The target was the bacterial antirestriction protein KlcA: MTDVQIPSPIVATRVAEADRLRFLPTYFGPSMLRMLRGEALVFGWMGRLCAAYHGGFWHFYTLSNGGFYMAPEHDGRLRIEVDGNGFAGELSADAAGIVATLFALNQLCAELAGTADADALIDRYHHLAAFASEHAEAAAIYRAID

The starting design was a 67-residue minibinder: SEERLRRIFNRLRDKVRASGKGPTYETLRQLAADNPSLNDAELTEIVKALAKEFEAEWAQELADRFE

Here is the predicted structure of the unmutated complex.
Amino acid sequence: MTDVQIPSPIVATRVAEADRLRFLPTYFGPSMLRMLRGEALVFGWMGRLCAAYHGGFWHFYTLSNGGFYMAPEHDGRLRIEVDGNGFAGELSADAAGIVATLFALNQLCAELAGTADADALIDRYHHLAAFASEHAEAAAIYRAID
Amino acid sequence: SEERLRRIFNRLRDKVRASGKGPTYETLRQLAADNPSLNDAELTEIVKALAKEFEAEWAQELADRFE
């Protein structure tokens, strides 16, 4: 075996202020109800996973493979605790946002199981999971979502 | 049906007036959470009415996107 295939990195791009209004409809659409539910699930999961979370501004990120995520603006680490699998650890705001987004997508996919809307969200989940595998905090992220 | 939507809108409008602030994105999230039986067209209609009542251009732009 002389070569190892090295796939192109998945690039995360922070959404500019002018484009923020289009972000949630694009990824959580196609409806206003779905969009509002999707965002509410992300915030709700952050609140469940992080006792110190009390709201604030969130950044939006698009991924070059078609995925997306949201992450809170926060200096320092956030303590993430996951009851289901016993994970407890300190993550950057970026990694914590990825974890919350993955939990929200997983829940929304379950709520929409058997509908055409679920297919797109399943794709978004897998695209974000692929990005997470390349993240500097990949080990912690994957233990949190296990 | 129209009477139900009007009641939901009036309650929401009164809450926003009482807050002393215009509608926010949180207003829309709470509307959807408090009224799980609303479908997409109904939700959009209420958000448009709210945007008009409070001259909230951002809410009008958002509602137009789903029209």

The site on KlcA comprised a largely hydrophobic helical surface (L21, L24, P25, M32, L33, M35, L36, A40 and F43), a loop from G29 to S31, and the charged residues R22 and E39. The binder met it with Y25, L28 and R29 from helix 2, D40, L43 and V47 from helix 3, and L62, R65 and F66 from helix 4. However plausible, the structures and binding effects described here were computed, not measured.

In the first trial, F66Y ranked worse than the starting design. The binder's F66 had nestled among target residues P25, P30, S31, M32 and M35, whereas the tyrosine variant could not be placed reliably. The added hydroxyl may have been hard to accommodate in these mostly nonpolar surroundings.

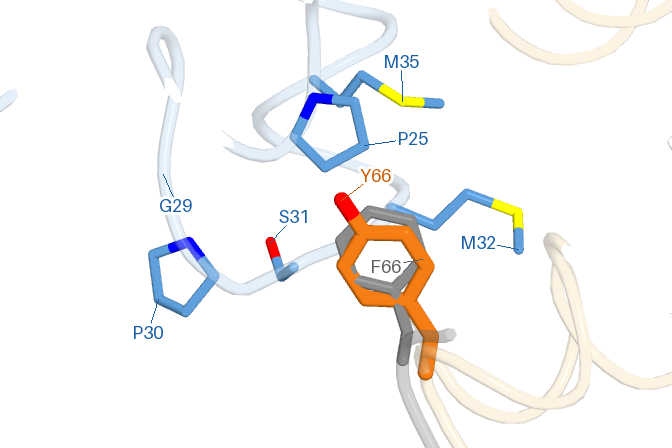
F66Y beside target P25, P30, S31, M32 and M35, with the old side chain in gray, the new in orange and target residues in blue. These views use one predicted model apiece and draw its polar contacts as dashes; the text goes by what most predictions agree on, which may be fewer bonds.

F66T also underperformed the starting design in silico, again without a dependable binding geometry. Threonine is small and polar, and probably could not span the surface that the phenyl ring had covered.

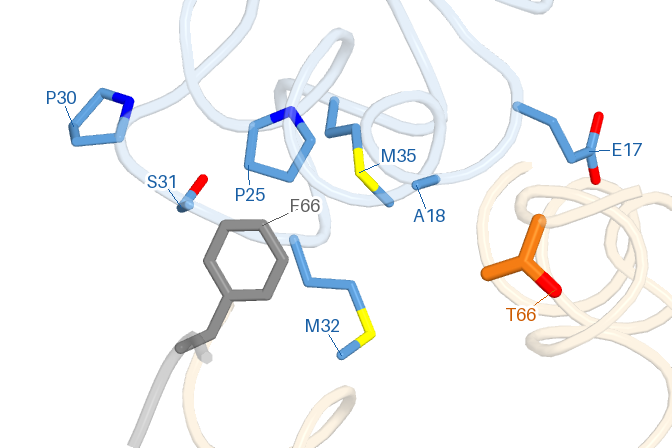
F66T, overlaid on the earlier pose, with target P25, P30, S31, M32 and M35.

T44I, in helix 3, ranked better and became the current lead. Both side chains only grazed target M32, although the binder's E61 gained a contact with target L21. Isoleucine may have suited the neighbouring methionine better, but the local contacts did not explain the gain.

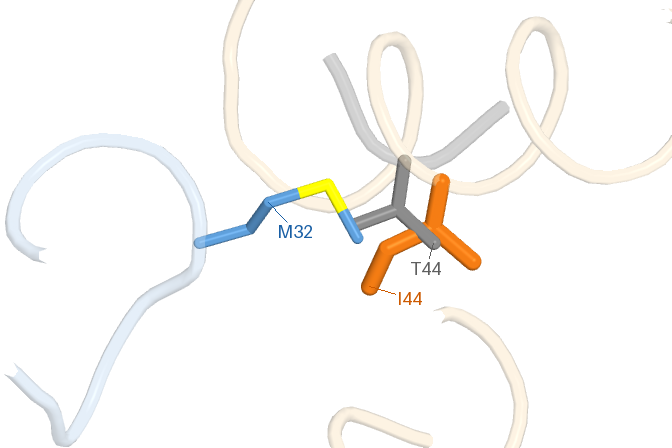
T44I beside target M32.

E61D was expected to hurt binding. Shortening this helix 4 side chain by one methylene kept its charge but lost the contact with target L21, suggesting that reach mattered. A contact gained between binder R65 and target R22 did not compensate.

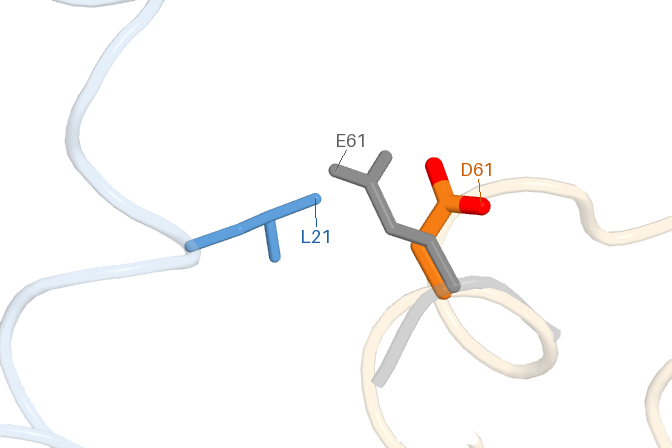
E61D beside target L21.

Y25E+L43A ranked worse than the current lead. The binder's Y25 had rested against target L21, L24 and M35; glutamate gave up these contacts and brought a negative charge close to target E39. Alanine at position 43 kept target L33 but lost M32. Repulsion and reduced packing were both plausible causes, and the trial did not separate them.

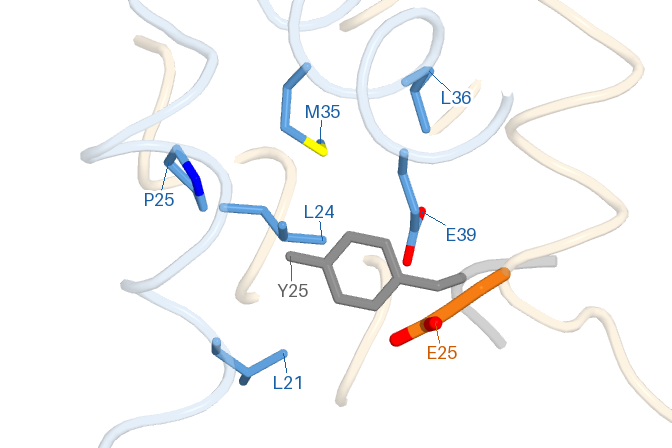
Y25E with target L21, L24, M35 and E39.

Y25M+L43V outperformed the current lead in silico by a wide margin, and both mutations were carried forward. Methionine retained only target M35 from the tyrosine's partners, while valine preserved the contacts with target M32 and L33. In helix 4, binder L62 picked up target P25, and binder R65 picked up target R22. The less bulky pair may have let the helices settle more favourably, though this trial alone could credit neither mutation.

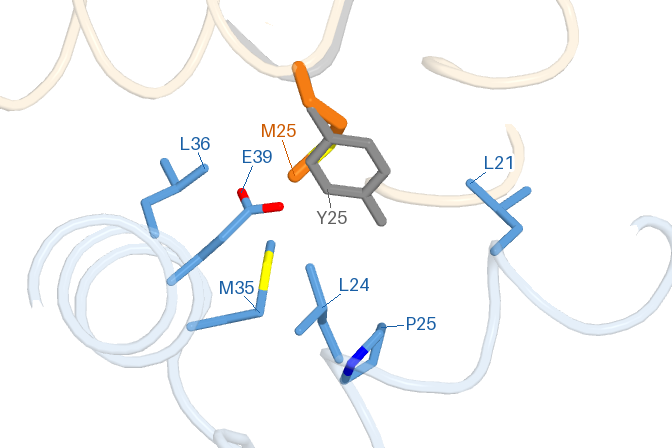
Y25M with target L21, L24, M35 and E39.

V43W+R65D ranked far worse, and no trustworthy complex emerged. Tryptophan may have been too large for the space beside target M32 and L33. Aspartate removed a like-charge pairing with target R22, but also the long arginine chain that had lain against target R22 and P25. Either mutation could have been responsible.

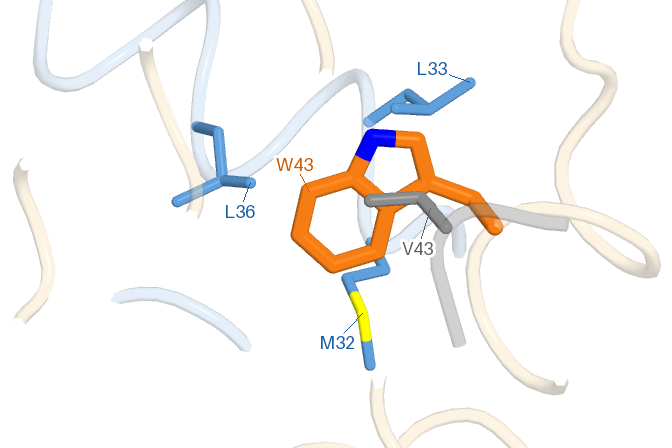
V43W with target M32, L33 and L36.

V43F, made alone, underperformed severely in silico. The ring kept target M32 and L33 and reached L36, and further contacts appeared, including a backbone hydrogen bond between binder A33 and target R37. However, binder D40 lost its packing against target S31 and its hydrogen bond to the M32 backbone, while binder R29 lost target A40. The ring seemed to shift the interface, trading valuable interactions for less useful ones.

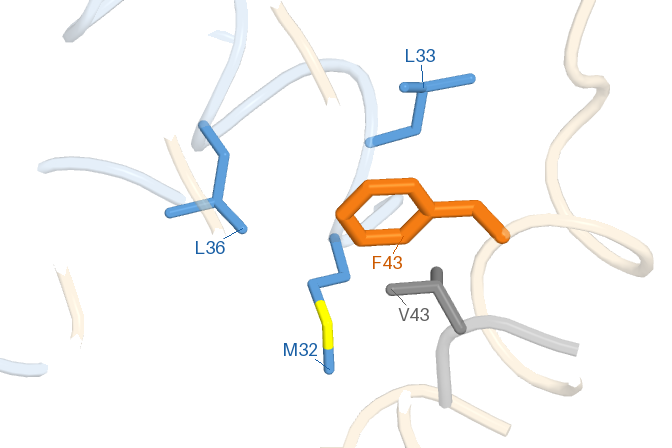
V43F with target M32, L33 and L36.

R65I was expected to help binding and was incorporated into the current lead. Like arginine, isoleucine lay against target R22 and P25, but it placed no positive charge beside R22. Relief of that repulsion probably outweighed the contacts lost between binder W58 and target L21 and between binder L62 and target P25.

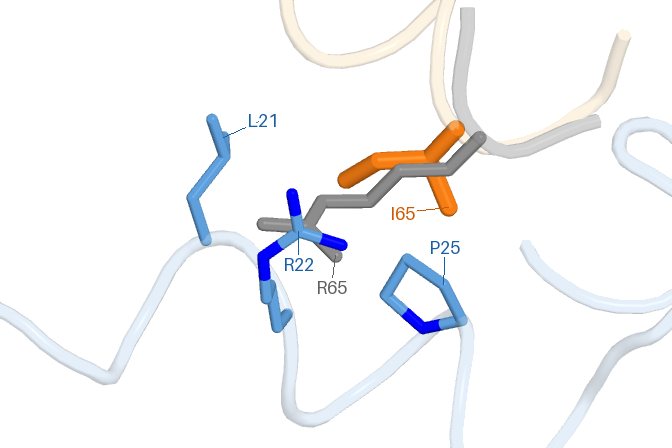
R65I with target L21, R22 and P25.

With V43H, the design ranked far worse. Histidine still touched target M32 and L33, and binder V47 gained M32, but binder R29 no longer packed against target E39 and A40. A polar ring was likely a poor match for this hydrophobic patch and, like phenylalanine, appeared to disturb helix 2.

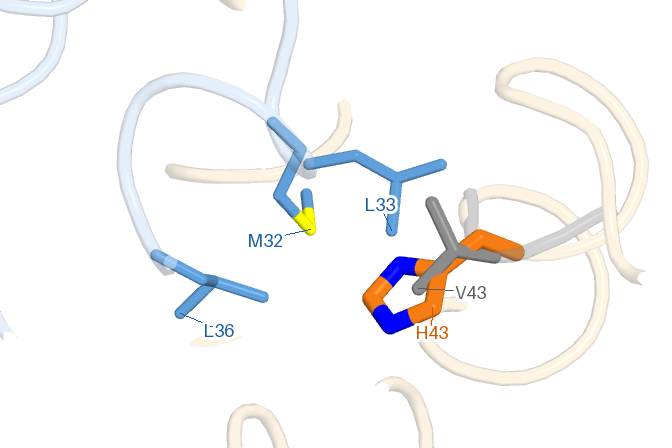
V43H with target M32, L33 and L36.

D40L was predicted to hurt binding greatly. The aspartate had formed hydrogen bonds with target S31 and the backbone of M32 and L33, much as a carboxylate does when it caps the start of a helix. A leucine side chain cannot make such bonds, which probably explained why the variant had no well-defined placement.

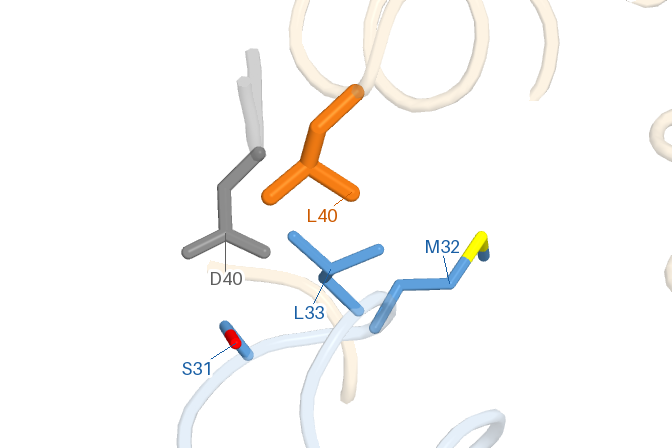
D40L with target S31, M32 and L33.

F66K ranked far worse than the current lead and left the binding mode uncertain. A flexible, charged chain replaced the ring that had covered the target loop and the adjacent P25, M32 and M35. Together with the tyrosine and threonine variants, this suggested that the pocket favoured a wholly nonpolar occupant.

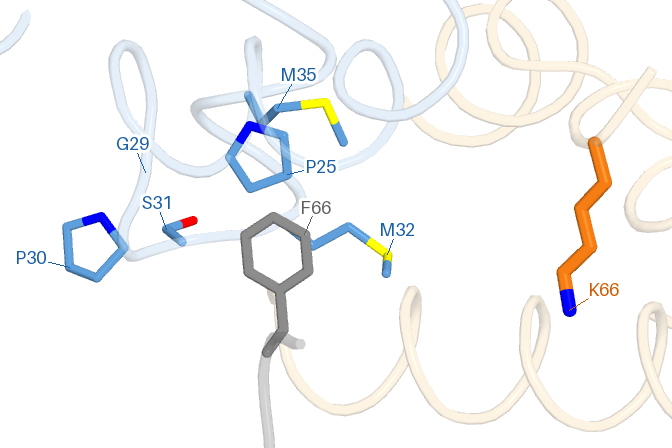
F66K, overlaid on the earlier pose, with target P25, P30, S31, M32 and M35.

L38W, in a binder loop, underperformed markedly in silico. Leucine and tryptophan each made only glancing contact with target L33, so the interface offered no explanation. The bulky indole might instead have strained the binder's own loop.

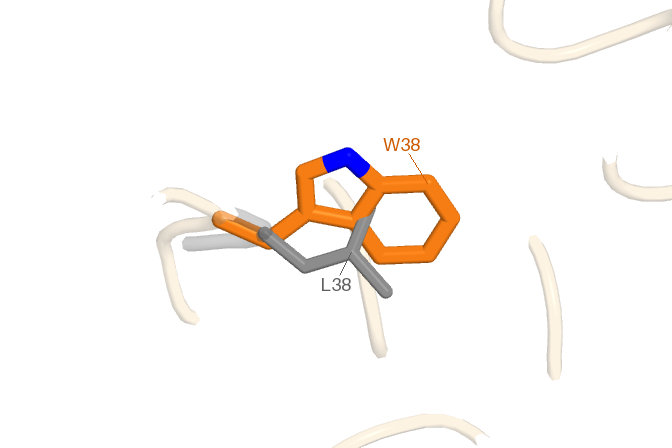
L38W, with no target residue near enough to be drawn.

D40H ranked worse. Histidine stayed against target S31 and kept the hydrogen bond to the M32 backbone, but lost those to S31 and the L33 backbone. Target M32 also exchanged binder I44 for V47 and L62. Partial retention of the polar network may have been why histidine cost less than leucine.

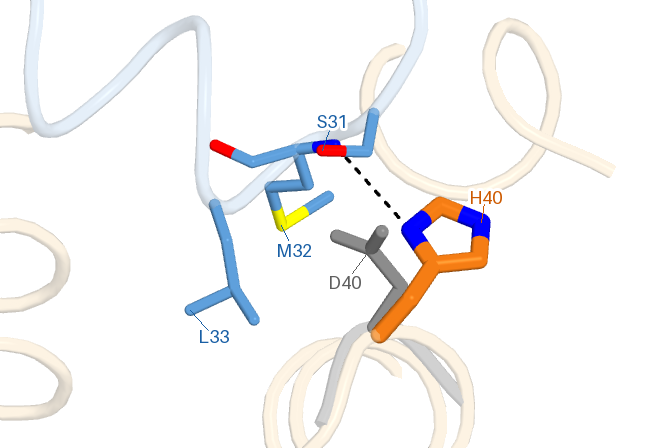
D40H with target S31, M32 and L33.

V43I left the ranking essentially unchanged, and valine was kept. Isoleucine met the same target residues, M32 and L33, so an extra methylene was apparently tolerated without adding anything.

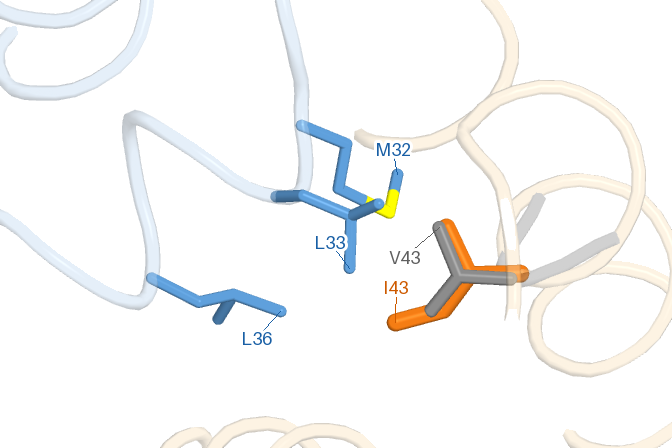
V43I with target M32, L33 and L36.

K52E performed on a par with the current lead in silico and was not adopted. Neither residue at this helix 3 position made lasting contact with the target, consistent with the indifference to charge reversal.

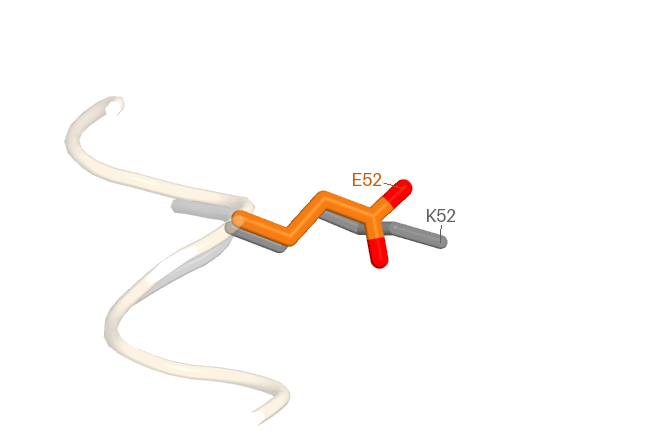
K52E, with no target residue near enough to be drawn.

V43L, which restored the original residue, ranked about level with the current lead, and valine again stayed. Leucine also contacted target M32 and L33. This equivalence suggested that Y25M had supplied most of the benefit of Y25M+L43V, although the comparison was made with R65I present.

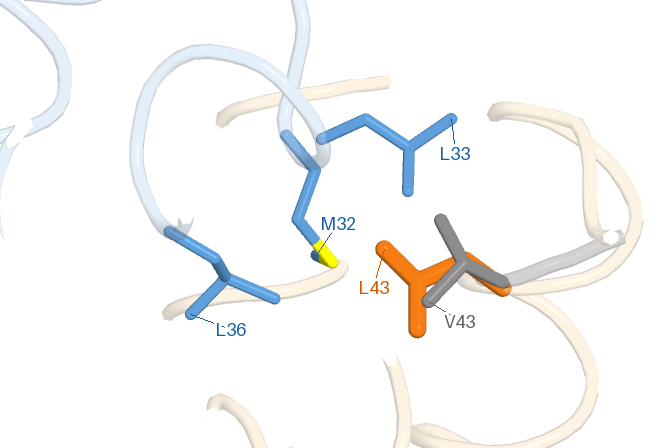
V43L with target M32, L33 and L36.

R29V+L62E ranked far worse, and the pair could not be docked with any certainty. Binder R29 had formed a salt bridge with target E39 while lying along A40 and F43, and binder L62 had contacted target L21 and M35. Valine removed the complementary charge and glutamate put a charge at a hydrophobic contact, but their separate costs remained unknown.

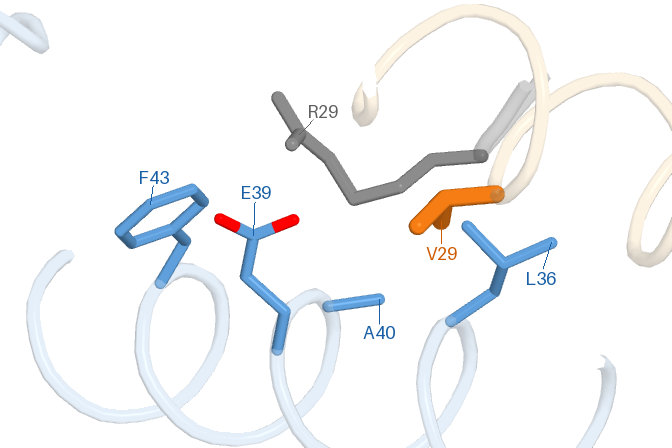
R29V, overlaid on the earlier pose, with target L36, E39, A40 and F43.

The best design overall carried Y25M+L43V+T44I+R65I, ranked far better than the starting design and had a confidently predicted interface. Its sequence was: SEERLRRIFNRLRDKVRASGKGPTMETLRQLAADNPSLNDAEVIEIVKALAKEFEAEWAQELADIFE

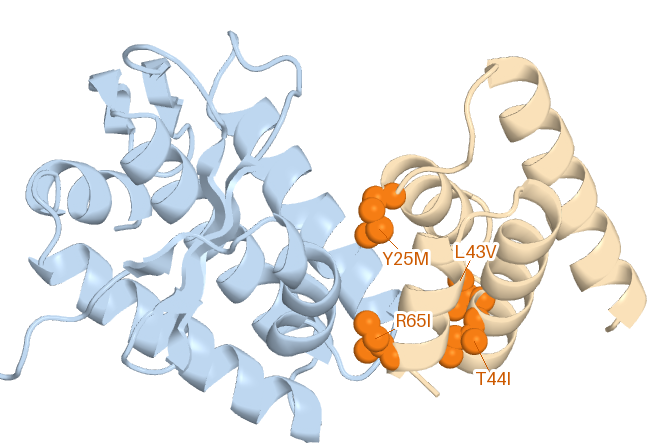
The final complex, with the target in pale blue, the binder in pale orange and the side chains that differ from the start as orange spheres.

Taken together, the predictions favoured a binder that covered the hydrophobic surface around target M32, L33 and M35 while satisfying the polar groups beside it. The clearest requirements were phenylalanine at binder position 66, against the target loop and methionines, and aspartate at 40, hydrogen bonded to target S31 and the following backbone. Position 43 was best served by an aliphatic residue, whether valine, isoleucine or leucine. The predictions also preferred isoleucine at 44, isoleucine over arginine at 65 beside target R22, glutamate over aspartate at 61 and, by inference, methionine at 25. Binder R29, paired with target E39, and the nonpolar L28 and L62 completed the modelled interface, although none was tested alone. The changes to avoid were polar or charged groups at 66, loss of the carboxylate at 40, rings at 43, tryptophan at 38 and, probably, like charges facing target R22 or E39.